Molecular recognition between a minibinder and a blue light sensor protein

The target is a blue light sensor protein from Brevundimonas: MGRLHRVLYASTATATTDSLLGVATILGESQRNNAQRDLTGALVAHRGQFIQVIEGPEEAIDGLLERLGRDPRHRDIRVLDRVQVERRSFEAWSMASAKVTPSVAPLLDRVVDGLGACPKETIEALRVAVT

The starting design is a helical minibinder of 70 residues: SNEIHFLLQLERRSPANDRLMARSYEALRRRDVPGLKRAVQRFAAEGGLTGEEAQRHLAIWSQIIRELQQ

Modelled complex:
């Protein structure tokens, strides 16, 4: 059985995500790809950036990060944390989307502002937001 | 941008709602406009949305369908 990893990363949406069709296409591809590769997680959009936590087999996480590096629809990919874990914290099927609440917004602001993310706190806040 | 935010958030997350939304994305991937219209209507009716949320969902997906047909 492969080792389970969790990655927290952020990216800036490009101009190709300015239309509703473009965004829906990316979301549909992400859900399909995650389901096929045993990836689960949560995503939140905040201040022009996507902030995501993804869990899955190490090899699937490696593939995800490689694909993100080649995808012109995302810029400024920043891997904020990556750890091996014993079990999933995001049991959702392929991708949950989180609502930005007053309790989670300050953590996301730190990510967007580049002020030294608090990965454990951010991941826990996203876990609570989608549970 | 509010529309983008709404697309990224599902107020009533559940296995059933995830399956309903997956039908919309699969129809979009196949460019199956009649199937997409049906899937979108079904989610609006069965996804546990308020009336306002359902109207917004339909409006957003109607715009996506218009873009797809151009």
């Amino acid at each position: 059985m492969g080792r389970l990893h969790r990655v927290l990363y952020a990216s800036t949406a490009t101009a190709t995500t300015d239309s509703l069709l473009g965004v829906a296409t990316i979301l549909g591809e992400s859900q399909r790809n995650n389901a096929q590769r045993d990836l689960t997680g949560a995503l939140v959009a905040h201040r022009g950036q996507f902030i995501q936590v993804i869990e899955g087999p190490e090899e699937a996480i490696d593939g995800l990060l490689e694909r993100l590096g080649r995808d012109p629809r995302h810029r400024d990919i920043r891997v904020l944390d990556r750890v091996q874990v014993e079990r999933r914290s995001f049991e959702a099927w392929s991708m949950a989307s989180a609502k930005v609440t007053p309790s989670v917004a300050p953590l996301l602001d730190r990510v967007v502002d580049g002020l030294g993310a608090c990965p454990k706190e951010t991941i826990e806040a996203l876990r609570v937001a989608v549970t | 941008s509010n529309e983008i935010h709404f697309l990224l958030q599902l107020e009533r997350r559940s296995p059933a709602n995830d399956r309903l939304m997956a039908r919309s994305y699969e129809a979009l991937r196949r460019r199956d406009v009649p199937g997409l219209k049906r899937a979108v209507q079904r989610f609006a009716a069965e996804g546990g949305l308020t009336g306002e949320e359902a109207q917004r969902h339909l409006a957003i997906w109607s715009q996506i369908i218009r873009e797809l047909q151009q």

The site includes a target helix bearing L20, L21, V23, A24 and L27, and a neighbouring stretch of loop and strand from W93 to K99. Binder helix 1 touches both, helix 2 lies mainly against the target helix, and helix 4 covers target L20 and L21. All structures and binding outcomes here are computed predictions, not measurements. Each step mutates the template, the best design so far, and is compared with it.

The first step is H5L, at a histidine that only grazes target A45. For binding to the target, the mutation is predicted to be inconsequential, and it is not kept. The leucine rests against A45 and binder E67 gains a hydrogen bond to target S19, but neither contact appears to add much.

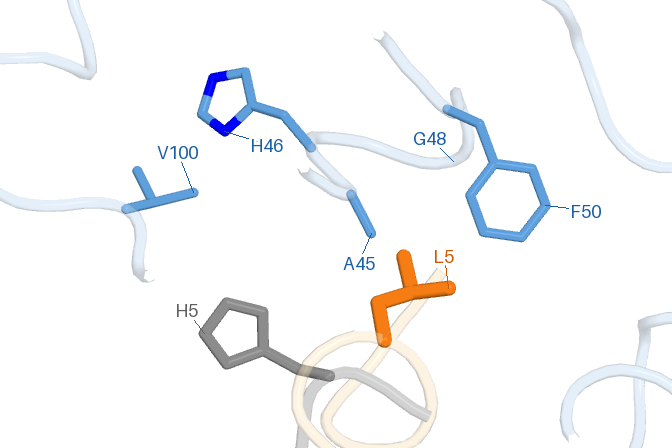
H5L near target A45 and V100, with the old side chain gray, the new one orange and target residues blue. Each close-up shows one of several predicted models, with close polar atoms joined by dashes; the text goes by what most predictions agree on, which may be fewer bonds.

Next, P15M replaces a proline lying against target W93, and L68M a leucine at the fringe of target L21. Predicted binding is much lower, and the template stays. No reliable binding arrangement emerges, and the loss cannot be traced to either methionine.

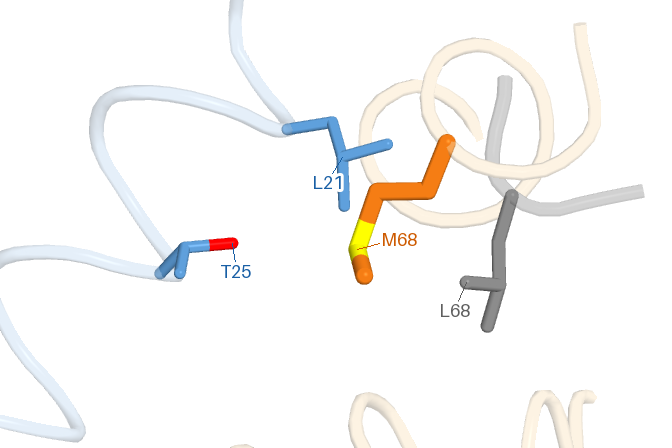
L68M overlaid on the template pose, near target L21 and T25.

L7V, L8H and I64L change three hydrophobic residues. Binder L7 brushes the target helix, L8 contacts target L27, L43 and A45 and makes a backbone hydrogen bond to S97, and binder I64 meets target L20 and L21. The model expects binding to fall sharply and cannot place the binder with confidence. A polar histidine among nonpolar neighbours is a plausible cause, though it is not tested alone.

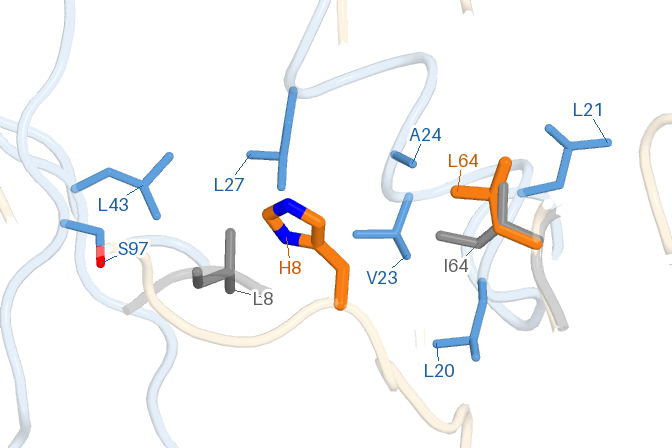
L8H and I64L overlaid on the template pose, among target L20, L21, L27 and L43.

H5I and D18Y alter residues in marginal contact with target A45 and W93, while E67I removes a glutamate hydrogen-bonded to the backbone of target L21. The combination is predicted to be harmful and is dropped. The binder shifts, its Y18 reaching target Q31 and S94 as its Y25 leaves target A24. The new I67 still touches L21 but cannot form the side-chain hydrogen bond, which may contribute.

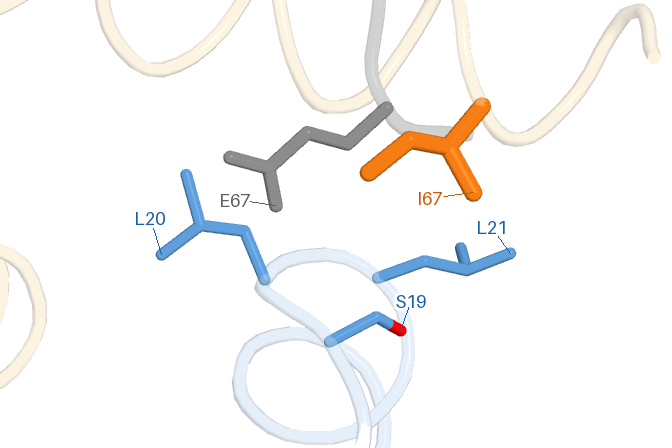
E67I beside target S19, L20 and L21.

E3M, L28Q and L68I follow. Binder E3 rests on target L20, binder L28 on target L21 and A24, and binder L68 skims L21. Computed binding is far lower, with no dependable pose. Glutamine may be too polar for the patch under position 28, although the other mutations could share the blame.

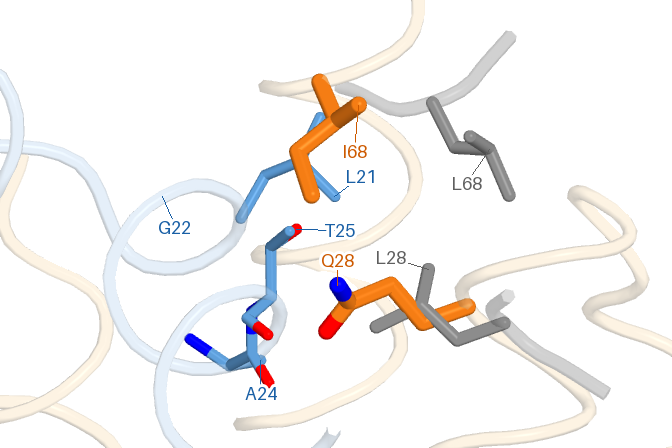
L28Q and L68I overlaid on the template pose, near target L21, A24 and T25.

E11Y changes a helix 1 glutamate that has no persistent target contact. The model expects binding to fall steeply and finds no convincing complex. The contacts do not explain this; perhaps the aromatic ring lacks room.

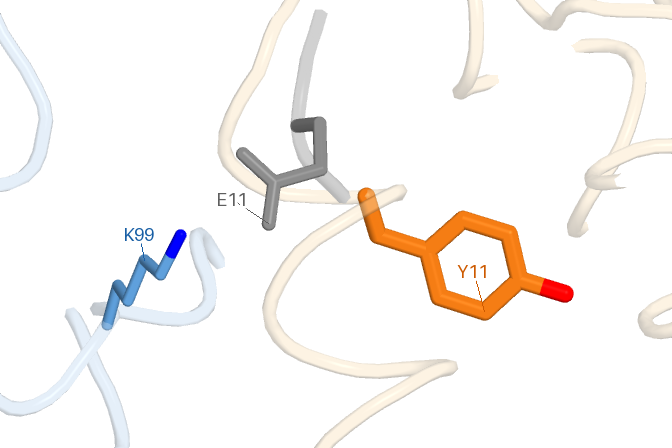
E11Y overlaid on the template pose, near target K99.

L10M alters a leucine that grazes target S97, and R29H an arginine lying against the like-charged target R32. The pair is predicted to be inconsequential for binding and is not retained. Neither new residue keeps a target contact, while binder L8 and D18 settle against target S97 and W93, respectively.

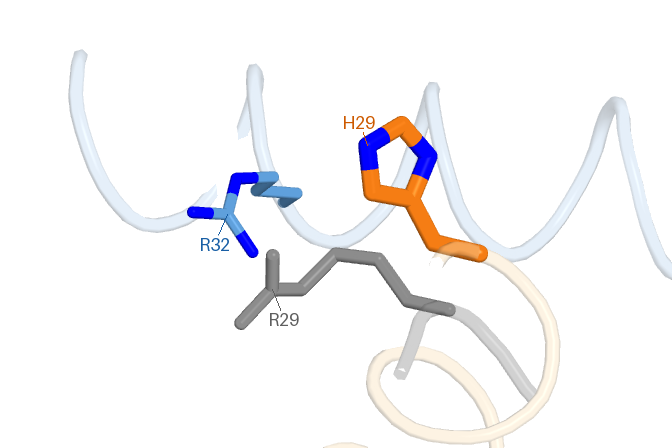
R29H near target R32.

R29G removes the same arginine side chain from beside target R32, this time alone. Predicted binding is steady, and the starting design remains the template. The glycine makes no lasting contact, while binder L8 gains packing with target S97 and binder E67 bonds to target S19. Both substitutions at position 29 suggest that the like charges cost little, perhaps because water screens them.

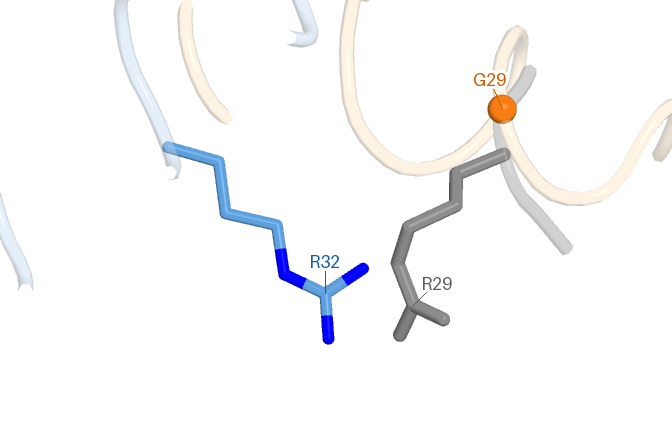
R29G near target R32.

L28N replaces the leucine over target L21 and A24, and Q63N shortens a glutamine lying on target L20. The model expects binding to fall a long way and gives no reliable pose. As with glutamine, an amide at position 28 probably suits the nonpolar patch poorly, but again the mutation is not tested alone.

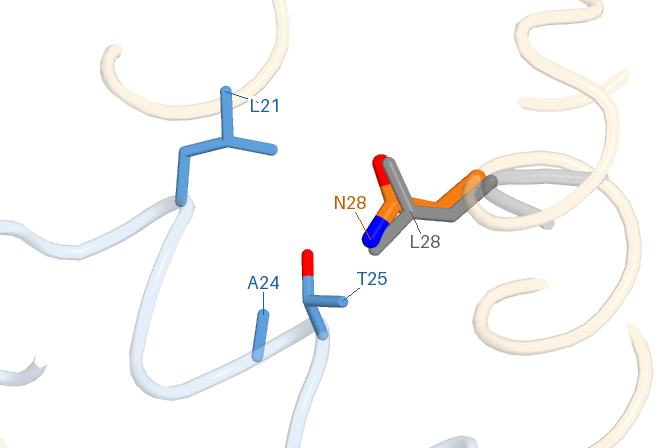
L28N overlaid on the template pose, near target L21, A24 and T25.

L8G replaces the leucine that contacts target L27, L43 and A45. The mutation is predicted to be beneficial, and this variant becomes the template. Glycine has no steady contact itself, but the binder shifts: its N2 meets target K99, its I4 reaches target A24, and its H5 hydrogen-bonds to the backbone of target S97. The leucine's bulk probably kept helix 1 from this seating, so even a well-packed residue can be an obstacle.

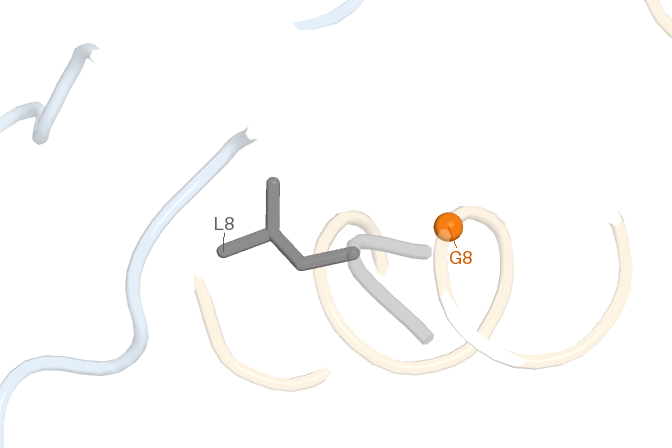
The site of L8G, with the earlier binder overlaid on the new pose.

E67L replaces a glutamate that now hydrogen-bonds to target S19 and the L21 backbone. Modelled binding is much lower, and no trustworthy pose results. A carboxylate suits the exposed backbone NH groups at the start of a helix, and leucine, like isoleucine before it, probably leaves them without a partner.

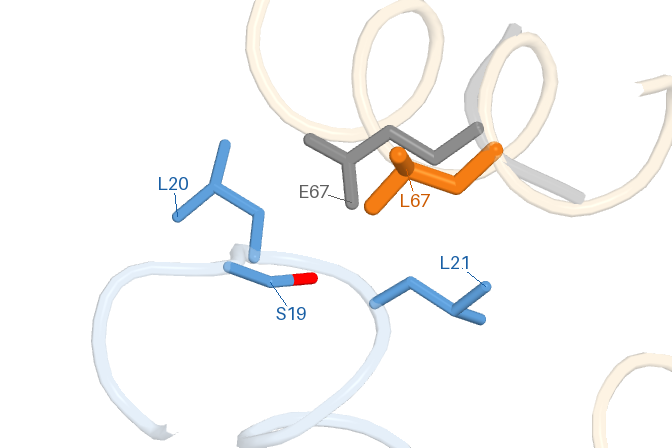
E67L overlaid on the template pose, beside target S19, L20 and L21.

L28F puts an aromatic ring in place of the leucine resting on target A24. The model expects binding to fall sharply, and the template stays. Phenylalanine touches more of the target, spanning L21, A24 and T25, but its bulk may disturb the fit of the surrounding helices. Being hydrophobic is apparently not enough here.

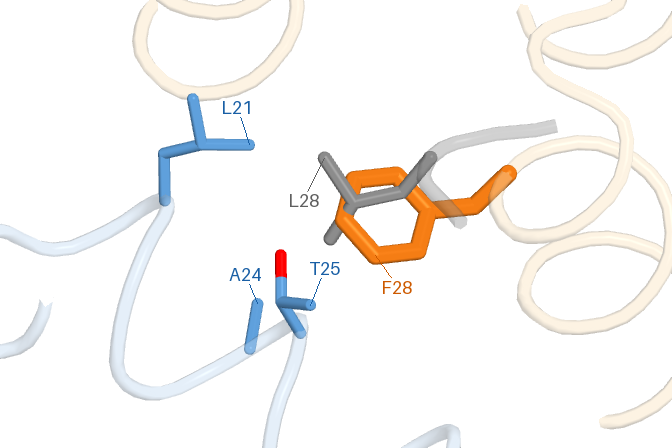
L28F beside target L21, A24 and T25.

I4L changes an isoleucine lying on target L20, V23 and A24, and R12K an arginine against target W93. The pair is predicted to benefit binding, and both mutations enter the template. Binder L4 keeps the old contacts and extends to target L27, while binder K12 stays on W93 and hydrogen-bonds to the backbone of target A92. Binder E3 and Y25 lose their packing with target L20 and A24, respectively. Fuller coverage of the nonpolar helix face, the new bond, or both may account for the gain.

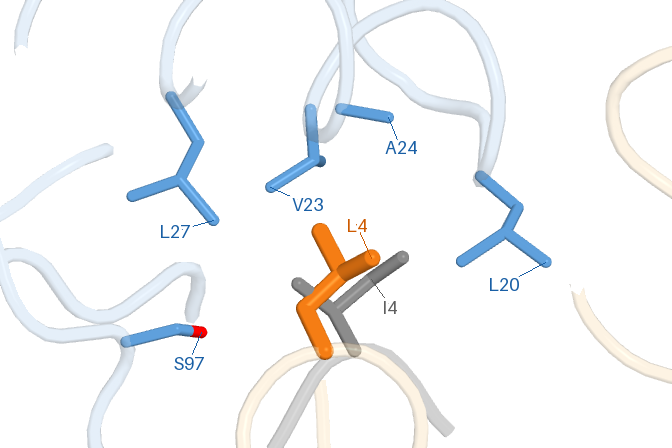
I4L among target L20, V23, A24 and L27.

G8T adds a side chain where glycine skims target W93, and K12Y replaces the lysine bonded to target A92. Computed binding is far lower, and the pair is dropped. The binder moves, leaving its T8 against target S97 and its Y12 without a lasting partner. Losing the lysine's hold on the loop is a likely cost.

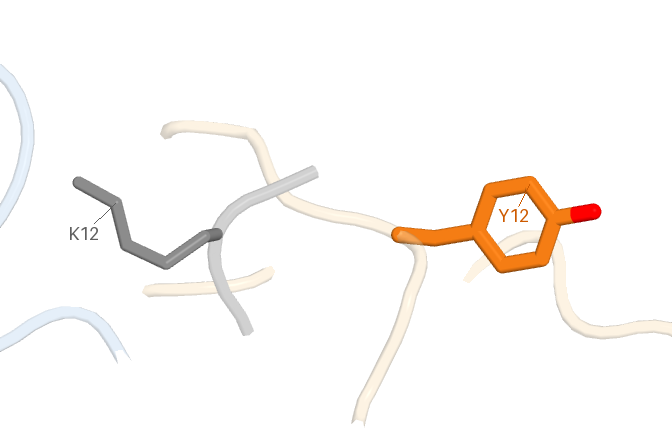
The site of K12Y, with the earlier binder overlaid on the new pose.

E67F and L68G alter two helix 4 residues that lie against target L21, the glutamate also bonding to its backbone and to target S19. The model expects binding to fall steeply and cannot settle on a pose. This fits the other hydrophobic replacements of E67, though glycine also removes packing and may loosen the helix.

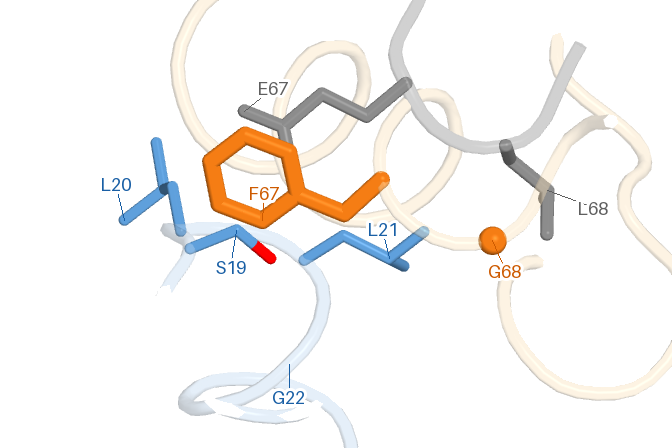
E67F and L68G overlaid on the template pose, near target S19, L20 and L21.

E3D, L28F and R31K come together. Binder L28 sits on target A24, whereas binder E3 only brushes target L20, and binder R31 target L21 and T25. The set is predicted to be very harmful, with no credible complex. L28F, already damaging alone, could be sufficient cause.

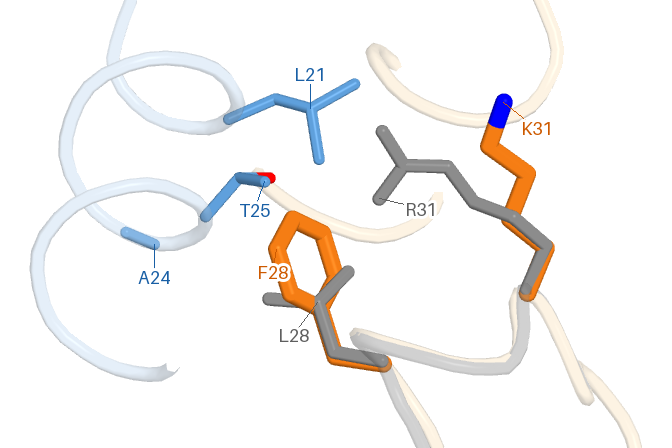
L28F and R31K overlaid on the template pose, near target L21, A24 and T25.

K12Y, now alone, replaces the lysine that contacts target W93 and the A92 backbone. Predicted binding is much lower, and the template stays. The tyrosine lies against W93 but makes no hydrogen bond to the loop, suggesting that ring packing alone cannot replace that bond.

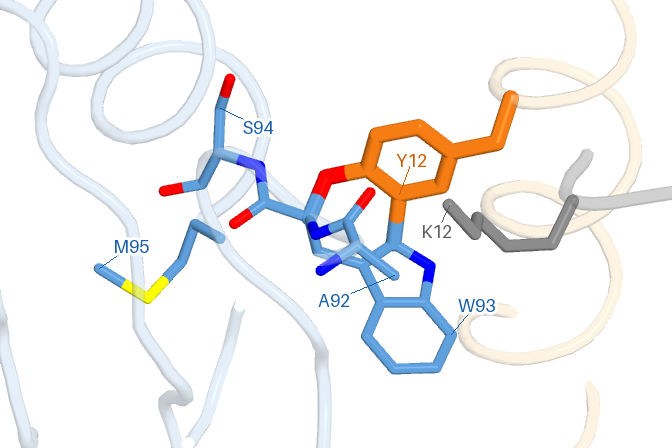
K12Y beside target A92, W93, S94 and M95.

G8T and K12Y, at the glycine grazing target W93 and the lysine bonded to target A92, are combined with D18K, at a helix 2 aspartate with no persistent target contact. The model expects binding to rise, and the variant becomes the template. Binder T8 rests on target A96 and hydrogen-bonds to the S97 backbone. Binder Y12 lies against target A92 and W93 and bonds to the backbone of S94 and M95. Binder E11 gains a bond to target Q31, while binder E67 loses its bond to target S19 and binder R29 its packing with target R32.

Both hydroxyl groups now appear to find backbone partners, a probable source of the gain. Only D18K separates this variant from the unsuccessful G8T and K12Y pair, so it makes the difference in this setting. Yet K18 has no steady contact with the target, and the contacts do not show how it acts. The charge reversal may influence how the binder's helices sit.

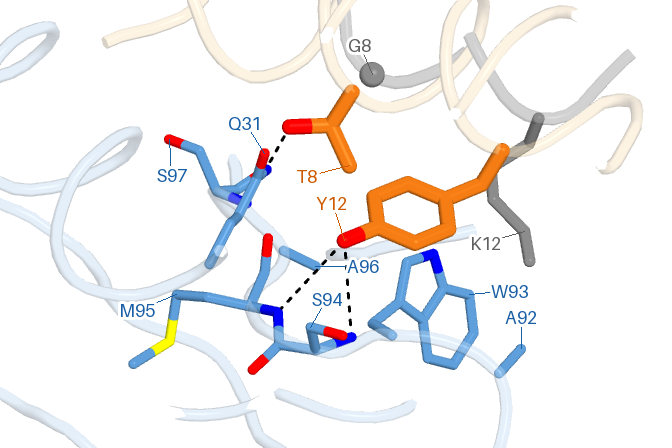
K12Y and G8T along target A92 to S97, with target Q31 also shown.

This last template is the best design overall. It differs from the start by I4L, L8T, R12Y and D18K, and is predicted to bind far better, with a confidently modelled interface. Its sequence is: SNELHFLTQLEYRSPANKRLMARSYEALRRRDVPGLKRAVQRFAAEGGLTGEEAQRHLAIWSQIIRELQQ

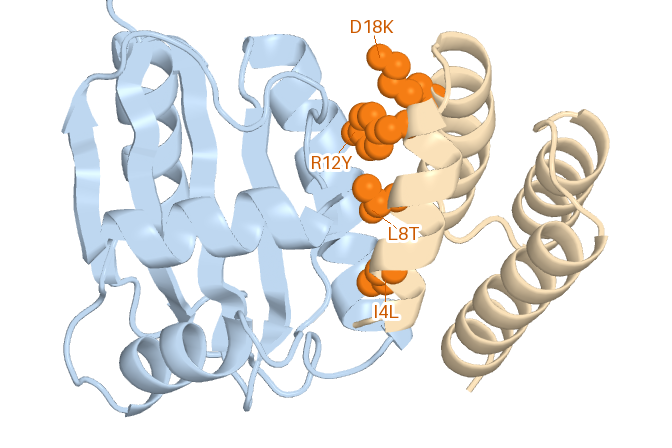
The whole final complex, with the target pale blue, the binder pale orange and the side chains that differ from the start as orange spheres.

The predictions favor a binder that covers the target helix with aliphatic side chains and offers hydrogen bonds to the exposed backbone nearby. On the helix, leucine at binder position 4 spans target L20, V23, A24 and L27, leucine at 28 covers A24, and binder Q63, I64 and L68 enclose target L20 and L21, with glutamate at 67 bonding to the L21 backbone. Along the loop and strand, the favored side chains both pack and bond: histidine at 5 and threonine at 8 for target S97, and tyrosine at 12 for target A92 to M95. Binder Q9 and E11 add bonds to target T131 and Q31.

That threonine and tyrosine are favored only alongside lysine at 18; without it, glycine at 8 and lysine at 12 fare better. Position 29 tolerates change. The predictions argue against hydrophobic replacements at 67, phenylalanine at 28 and tyrosine at 11 and, less certainly, against amides at 28 and bulky side chains at 8.